The target is a sigma-70 region 2 domain-containing protein from Bacillota, related to the RNA polymerase subunits that recognize promoters. Its site is mostly helical, a hydrophobic patch bordered by lysines. The binder is a nanobody, numbered sequentially along its chain. All structures and outcomes here are computed, so real binding may differ.

Target: MIMYMSLIDNEDDKIKFEDIYGKYKKMMFWIANQILNDERDIEEVVQDSFIKIIRNLDKIEKINSKKTKSFISIIVKNTAIE

Starting nanobody: QVQLVESGGGLVQAGGSLRLSCAASGSNFRINLAGWYRQAPGKQREVVATSFGGGFTIYADSVKGRFTISRDNDKNTVDLQMNNLKPEDTADYYCRALGEEDPGPFEDYWGQGTQVTVSS

At the outset, the binder's CDR1 lies over the target's Met27, Trp30 and Ile31. CDR2 reaches the target's Gln34, Ile35 and Lys77, and CDR3 runs from its Trp30 to Lys23 and Lys69. Each design edits the template, the best binder so far.

## Design 1

Carrying p.Gly54Ser + p.Leu98Tyr, the binder is predicted to interact far more weakly than the template. Gly54 only grazes the target's Ser70, whereas Leu98 rests on its Lys26, Met27 and Trp30. The variant has no reliable pose. A tyrosine may be too bulky for that central spot, though the two edits cannot be separated.

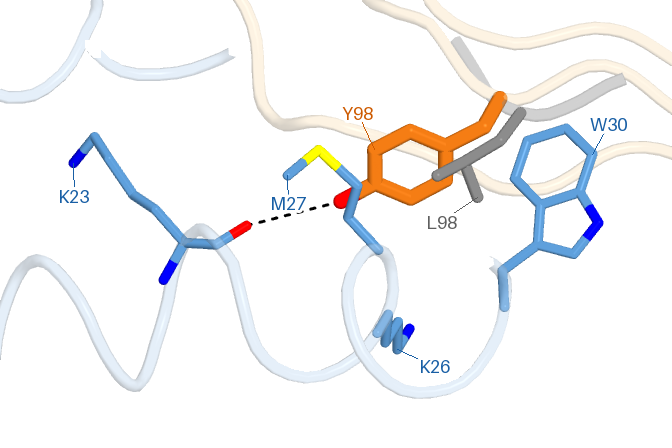
p.Leu98Tyr beside the target's Lys23, Lys26, Met27 and Trp30, with the old side chain gray, the new one orange and target residues blue. Only one of the repeated predictions is pictured each time, with dashes for its possible hydrogen bonds; the text counts only contacts that most of the models share.

## Design 2

For p.Asn32Gln + p.Asp108Tyr, we'd expect much weaker binding than the template's. Asn32 hardly meets the target's Lys69, but Asp108 both hydrogen-bonds to the target's Trp30 and lies against it. Replacing that small acceptor with a large ring is the likelier problem, although there is no trustworthy pose to inspect.

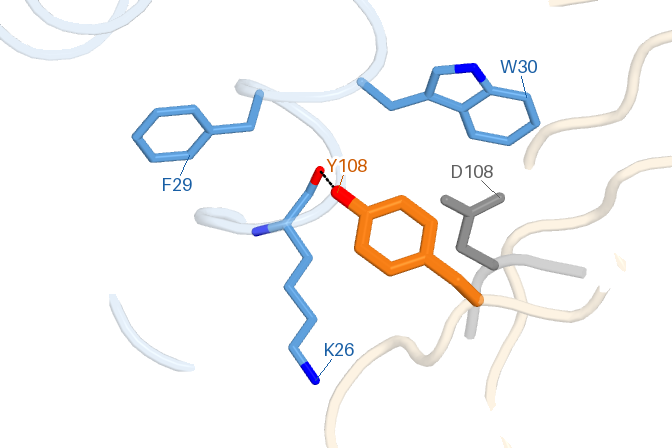
p.Asp108Tyr with the target's Lys26, Phe29 and Trp30.

## Design 3

With p.Arg96Lys + p.Phe106His, predicted recognition is far poorer, and the binder cannot be placed confidently. In the template, Arg96 leans on the target's Trp30. Phe106 nestles among the target's Lys23, Tyr24, Met27 and Lys69, its backbone hydrogen-bonded to Lys26. A polar imidazole probably fits poorly among these carbon-rich side chains.

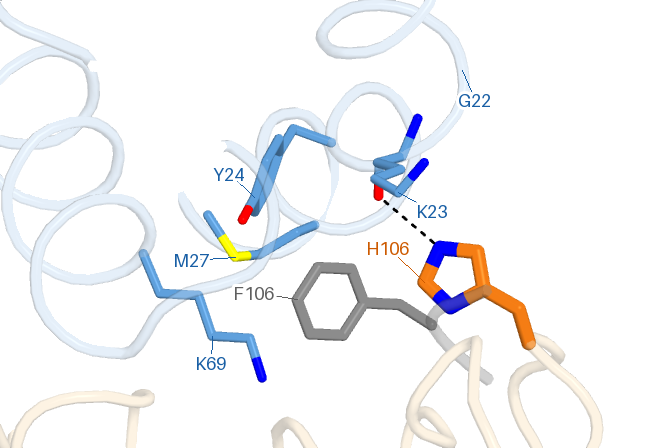
p.Phe106His with the target's Lys23, Tyr24, Met27 and Lys69.

## Design 4

The pair p.Thr50Ile + p.Arg96His is computed to be strongly unfavorable, leaving no dependable pose. Thr50 touches the target's Trp30 and Gln34 and hydrogen-bonds to the latter. Isoleucine lacks its hydroxyl, and histidine lacks arginine's reach toward that tryptophan; either loss could matter.

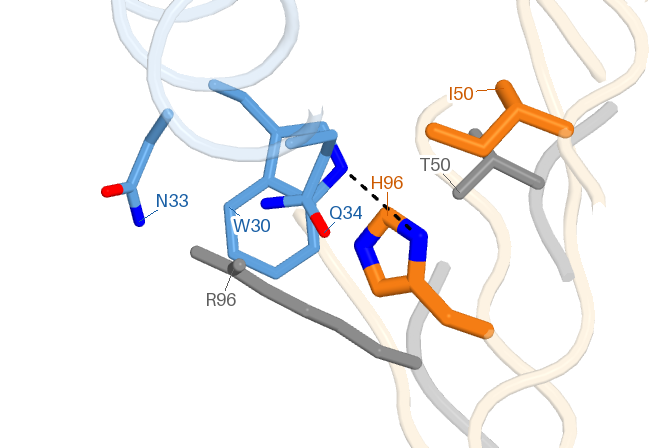
p.Thr50Ile + p.Arg96His with the target's Trp30, Asn33 and Gln34.

## Design 5

The predicted affinity of p.Gly35Ala + p.Gly54Tyr comes out ahead of the template's. Both glycines made only glancing contact. Now Ala35 sets a methyl against the target's Trp30, and Tyr54 spreads over its Lys66, Lys69 and Ser70. Both plausibly fill empty space without displacing anything, and this design becomes the template.

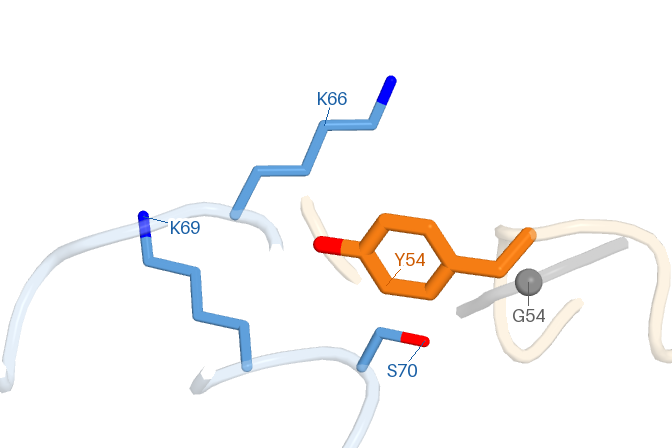
p.Gly54Tyr with the target's Lys66, Lys69 and Ser70.

## Design 6

After p.Ala34Arg + p.Ala35Asn, modelled affinity is far lower, with no convincing pose. Ala34 scarcely reaches the target's Trp30, while Ala35 sits directly against it. Asparagine may be too large and polar there, and arginine adds a charge that could also be hard to accommodate.

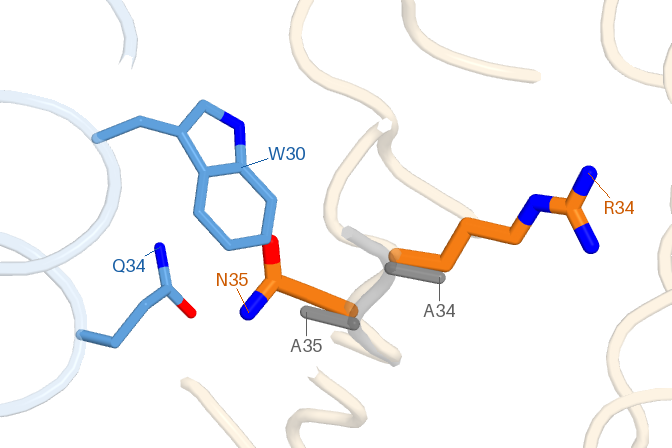
p.Ala34Arg + p.Ala35Asn laid onto the template's pose, with the target's Trp30 and Gln34.

## Design 7

Carrying p.Tyr54Phe + p.Phe106Tyr, the binder is expected to interact far more weakly. One hydroxyl leaves the ring lying on the target's Lys66, Lys69 and Ser70, and another appears on the ring beside its Tyr24 and Met27. No pose is reliable, but the site around Phe106 may have no room for a polar tip.

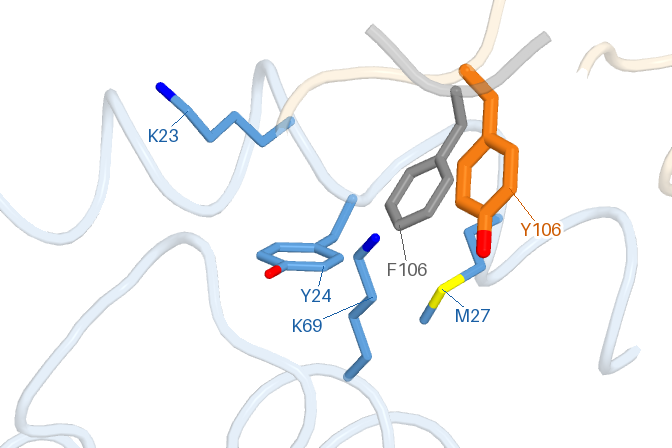
p.Phe106Tyr with the target's Lys23, Tyr24, Met27 and Lys69.

## Design 8

For p.Leu33Phe + p.Phe106Glu, we'd expect binding to fall far below the template's, and the pose is uncertain. Leu33 covers the target's Met27, Trp30 and Ile31, and phenylalanine demands more room. Glutamate at 106 might seem suited to the target's Lys23 and Lys69, but it gives up the ring that packs along them.

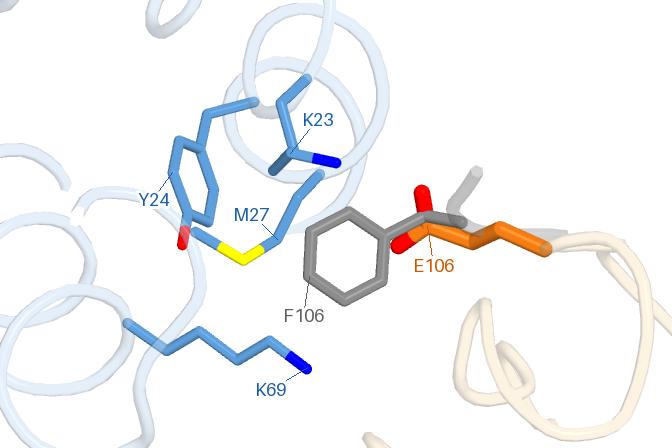
p.Phe106Glu with the target's Lys23, Tyr24, Met27 and Lys69.

## Design 9

With p.Leu33Phe + p.Tyr54Phe, predicted recognition is poorer than the template's. Phe33 keeps leucine's partners, the target's Met27, Trp30 and Ile31, while Phe54 leaves the target's Lys66, Lys69 and Ser70 for Ser73. Since these edits together still allow a pose, the changes at 106 probably drove the larger losses in designs 7 and 8.

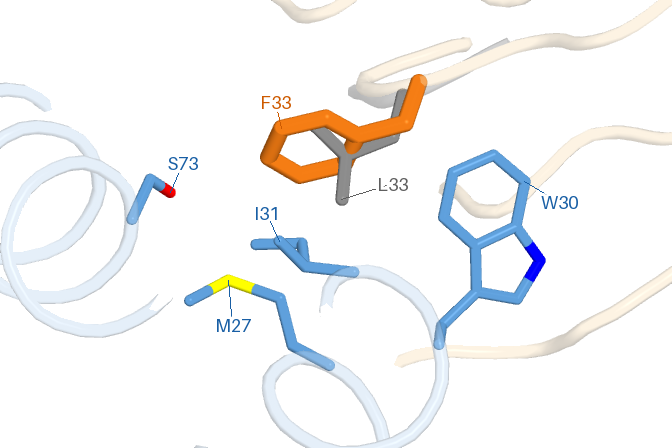
p.Leu33Phe with the target's Met27, Trp30, Ile31 and Ser73.

## Design 10

The pair p.Arg96Trp + p.Phe106Trp is predicted to be very unfavorable, and no credible pose emerges. One indole replaces the flexible arginine on the target's Trp30, and the other replaces the phenyl ring beside its Tyr24 and Met27. Aromatic character alone is apparently not enough; either may be too large.

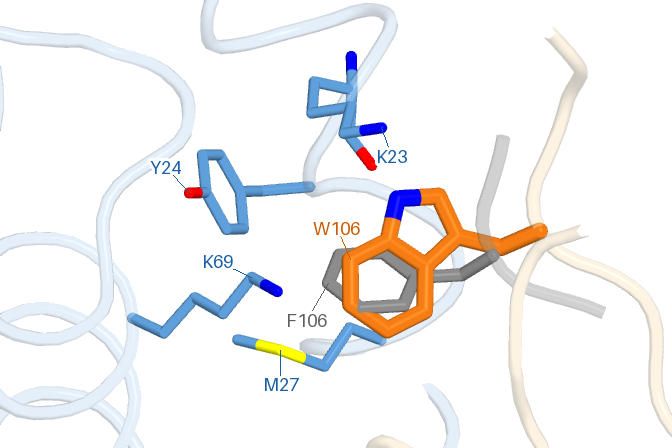
p.Phe106Trp with the target's Lys23, Tyr24, Met27 and Lys69.

## Design 11

The computed affinity of p.Phe56Tyr + p.Glu100Asp comes out about even with the template's. Asp100 keeps the salt bridges to the target's Lys23 and Lys69, whose flexible side chains can presumably follow a shorter acid. Tyr56 stays on the target's Lys77 but loses Ile74. Neither edit is carried forward.

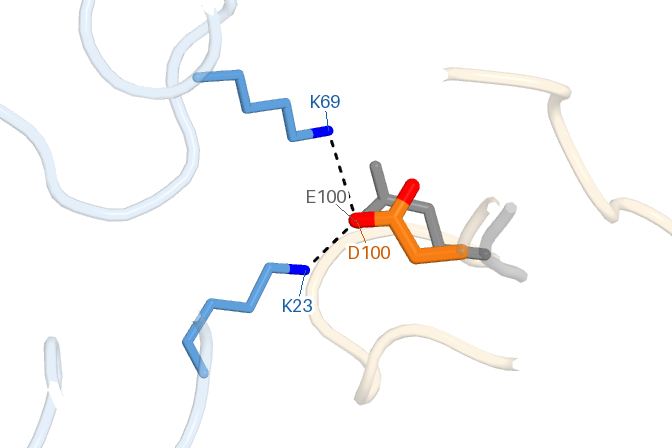
p.Glu100Asp with the target's Lys23 and Lys69.

## Design 12

After p.Leu33Asp + p.Tyr54Gly, predicted affinity is lower. Asp33 holds on to the target's Trp30 but loses Met27 and Ile31, which are poor company for a carboxylate. Gly54 gives up the ring's packing and merely brushes the target's Ser70. Both changes remove nonpolar contact, which likely explains the decline.

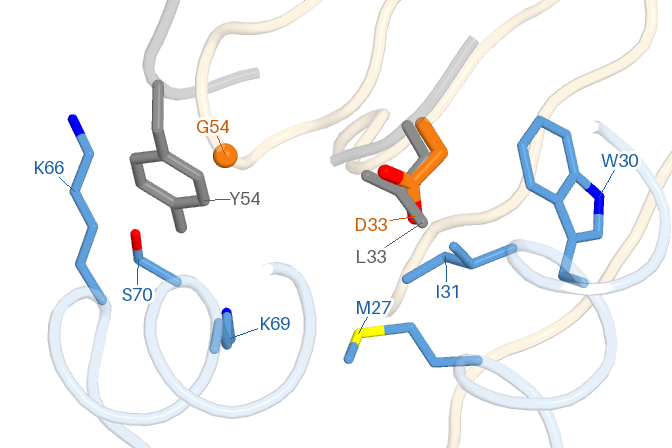
p.Leu33Asp + p.Tyr54Gly with the target's Met27, Trp30, Ile31, Lys66, Lys69 and Ser70.

## Design 13

Carrying p.Ala34Trp + p.Phe52Met, the binder is predicted to interact more strongly than the template. Phe52 lay on the target's Ile31, Gln34 and Ile35; flexible Met52 keeps Ile31 and reaches Ser73 and Lys77 instead. The binder's Trp34, like the alanine, hardly touches the target's Trp30, so any contribution is probably indirect.

There are apparent costs: the binder's Arg30 approaches the target's like-charged Lys69, and Asp108 keeps only its hydrogen bond to the target's Trp30. This becomes the template, with Tyr54 now on the target's Ser70, Ser73 and Ile74.

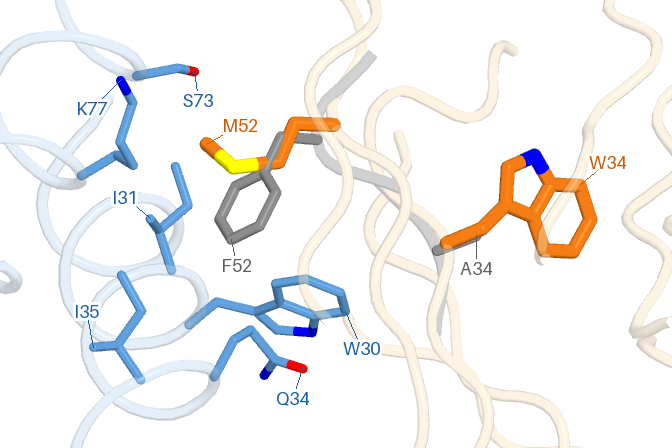
p.Ala34Trp + p.Phe52Met with the target's Trp30, Ile31, Gln34, Ile35, Ser73 and Lys77.

## Design 14

For p.Leu33Tyr + p.Thr50Val, we'd expect weaker binding than the template's. Tyr33 adds contact with the target's Met27 and a hydrogen bond to its Ser73, but Val50 cannot hydrogen-bond to the target's Gln34. Met52 also slips off the target's Lys77, and Tyr54 off Ser73 and Ile74. These losses seem to outweigh the new contacts.

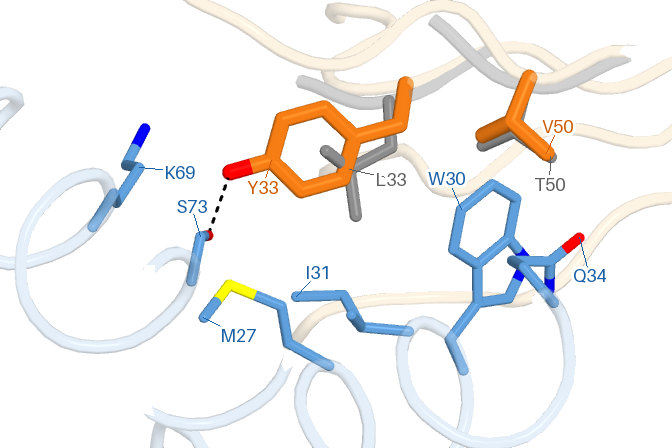
p.Leu33Tyr + p.Thr50Val with the target's Met27, Trp30, Ile31, Gln34 and Ser73.

## Design 15

With p.Arg30Glu + p.Thr50Ala, modelled recognition is poorer. Glu30 removes the like-charge pairing with the target's Lys69 but forms no salt bridge. Ala50 still touches the target's Gln34, yet loses the hydrogen bond and the contact with its Trp30, while Met52 shifts from the target's Lys77 to Gln34. Threonine's hydroxyl again looks useful.

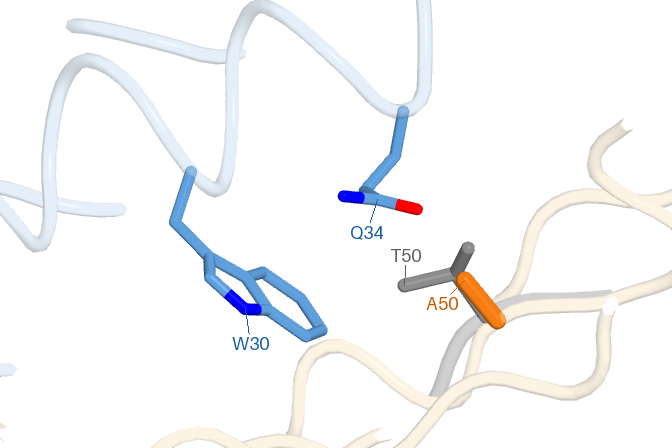
p.Thr50Ala with the target's Trp30 and Gln34.

## Design 16

The pair p.Phe56Leu + p.Glu100Ala is predicted to be unfavorable. Leu56 trades the target's Lys77 for Ile74, and Ala100 loses the salt bridges to its Lys23 and Lys69. The binder's Asp102 takes over both lysines, but Glu107 loses its bridge to the target's Lys26 and Tyr54 shifts, so the compensation appears incomplete.

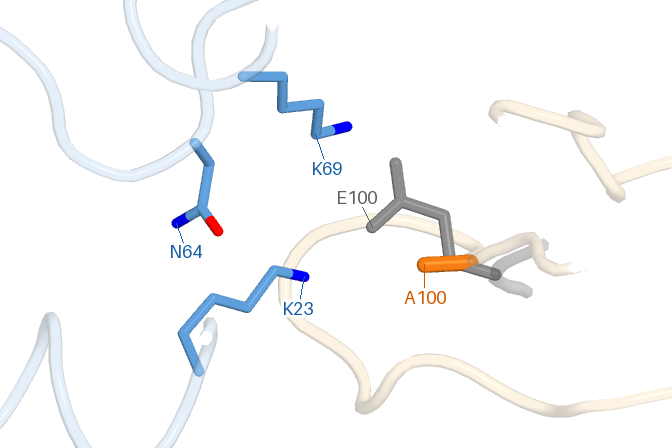
p.Glu100Ala with the target's Lys23, Asn64 and Lys69.

## Design 17

The expected affinity of p.Leu33Glu + p.Pro105Thr comes out far behind the template's. Glu33 retains the target's Trp30 but loses Ile31, and Met52 and Tyr54 shed contacts too. Pro105 only skims the target's Lys23, and Thr105 makes no lasting contact. An acid on the hydrophobic patch is a likely cost, and losing proline may loosen CDR3.

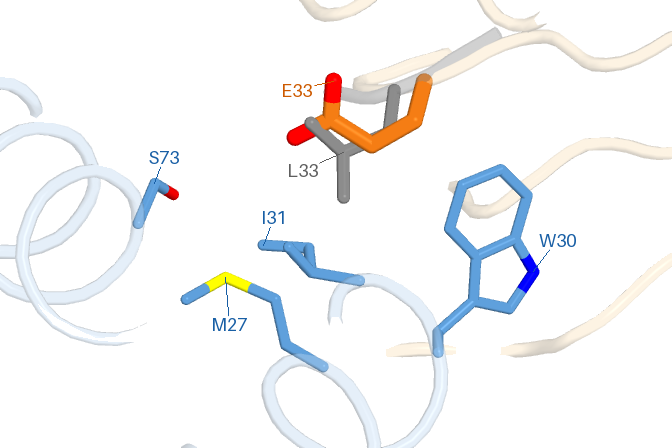
p.Leu33Glu with the target's Met27, Trp30, Ile31 and Ser73.

## Design 18

After p.Tyr54His + p.Arg96Tyr, predicted affinity is much lower, with no reliable pose. Histidine offers less surface than tyrosine to the target's Ser70, Ser73 and Ile74. Because even glycine at 54 allows a pose, suspicion falls more on the loss of Arg96 from the target's Trp30.

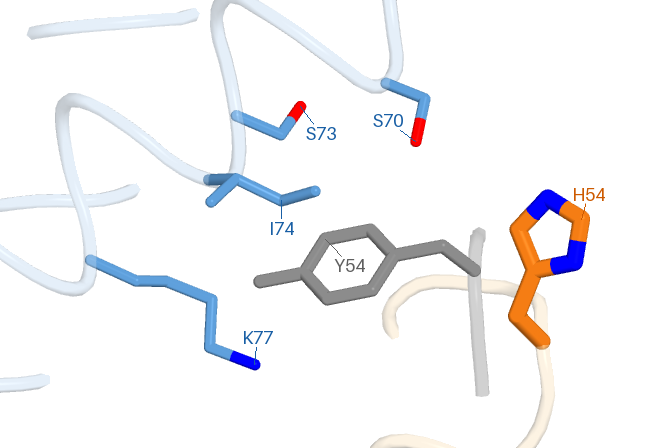
p.Tyr54His with the target's Ser70, Ser73, Ile74 and Lys77.

## Design 19

Carrying p.Arg96Lys + p.Gly104Asp, the binder is predicted to interact far more weakly. Lys96 still lies on the target's Trp30. Asp104 gains a salt bridge to the target's Lys26 but loses glycine's backbone hydrogen bond to Lys23, and the CDR2 contacts rearrange. These changes hardly explain so large a drop; the loop may need glycine's flexibility, or the tryptophan arginine's flat guanidinium.

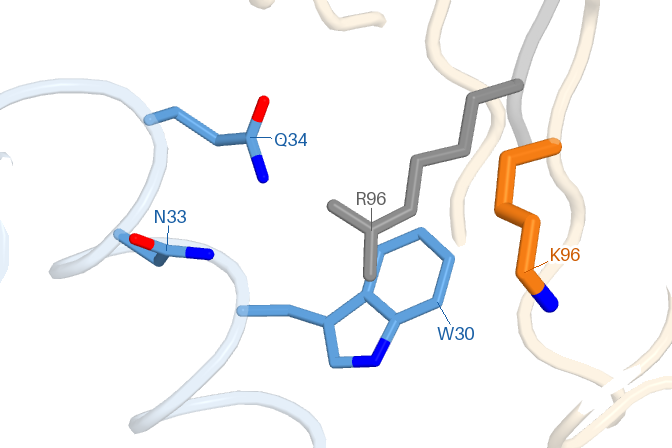
p.Arg96Lys with the target's Trp30, Asn33 and Gln34.

## What the target wants

The best binder overall is design 13, carrying p.Ala34Trp + p.Gly35Ala + p.Phe52Met + p.Gly54Tyr. It has a confidently modelled interface and is predicted to bind far better than the starting nanobody.

Final nanobody: QVQLVESGGGLVQAGGSLRLSCAASGSNFRINLWAWYRQAPGKQREVVATSMGYGFTIYADSVKGRFTISRDNDKNTVDLQMNNLKPEDTADYYCRALGEEDPGPFEDYWGQGTQVTVSS

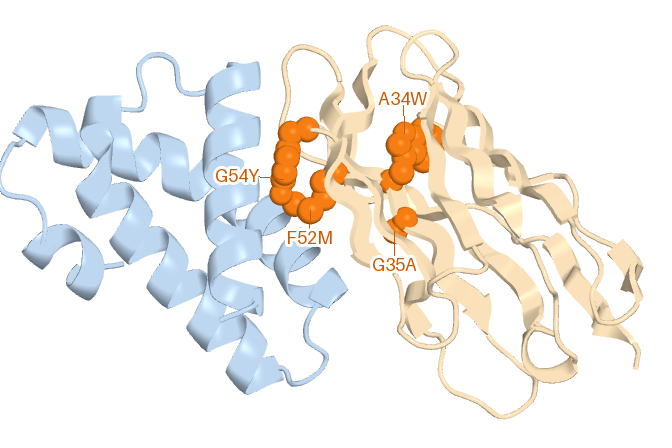
The final complex, with the target pale blue, the binder pale orange and side chains that differ from the start as orange spheres.

The predictions favor a close-fitting cover for the target's Met27, Trp30 and Ile31: leucines at binder positions 33 and 98, a small alanine at 35, and Arg96 and Asp108 against the tryptophan. Phe106 appears to anchor CDR3 beside the target's Tyr24, and Thr50, with Tyr37, hydrogen-bonds to the target's Gln34. Along the target's Ser70 to Lys77, they favor flexible Met52 and aromatic rings at 54 and 56. An acid of either length at 100 suits the target's Lys23 and Lys69.

The predictions argue against acids or larger rings at 33, losing the hydroxyl at 50, and disturbing Gly104 or Pro105. Every design that replaces Arg96 or Phe106 is predicted to bind far worse. Since all edits come in pairs, these preferences for single positions remain inferences.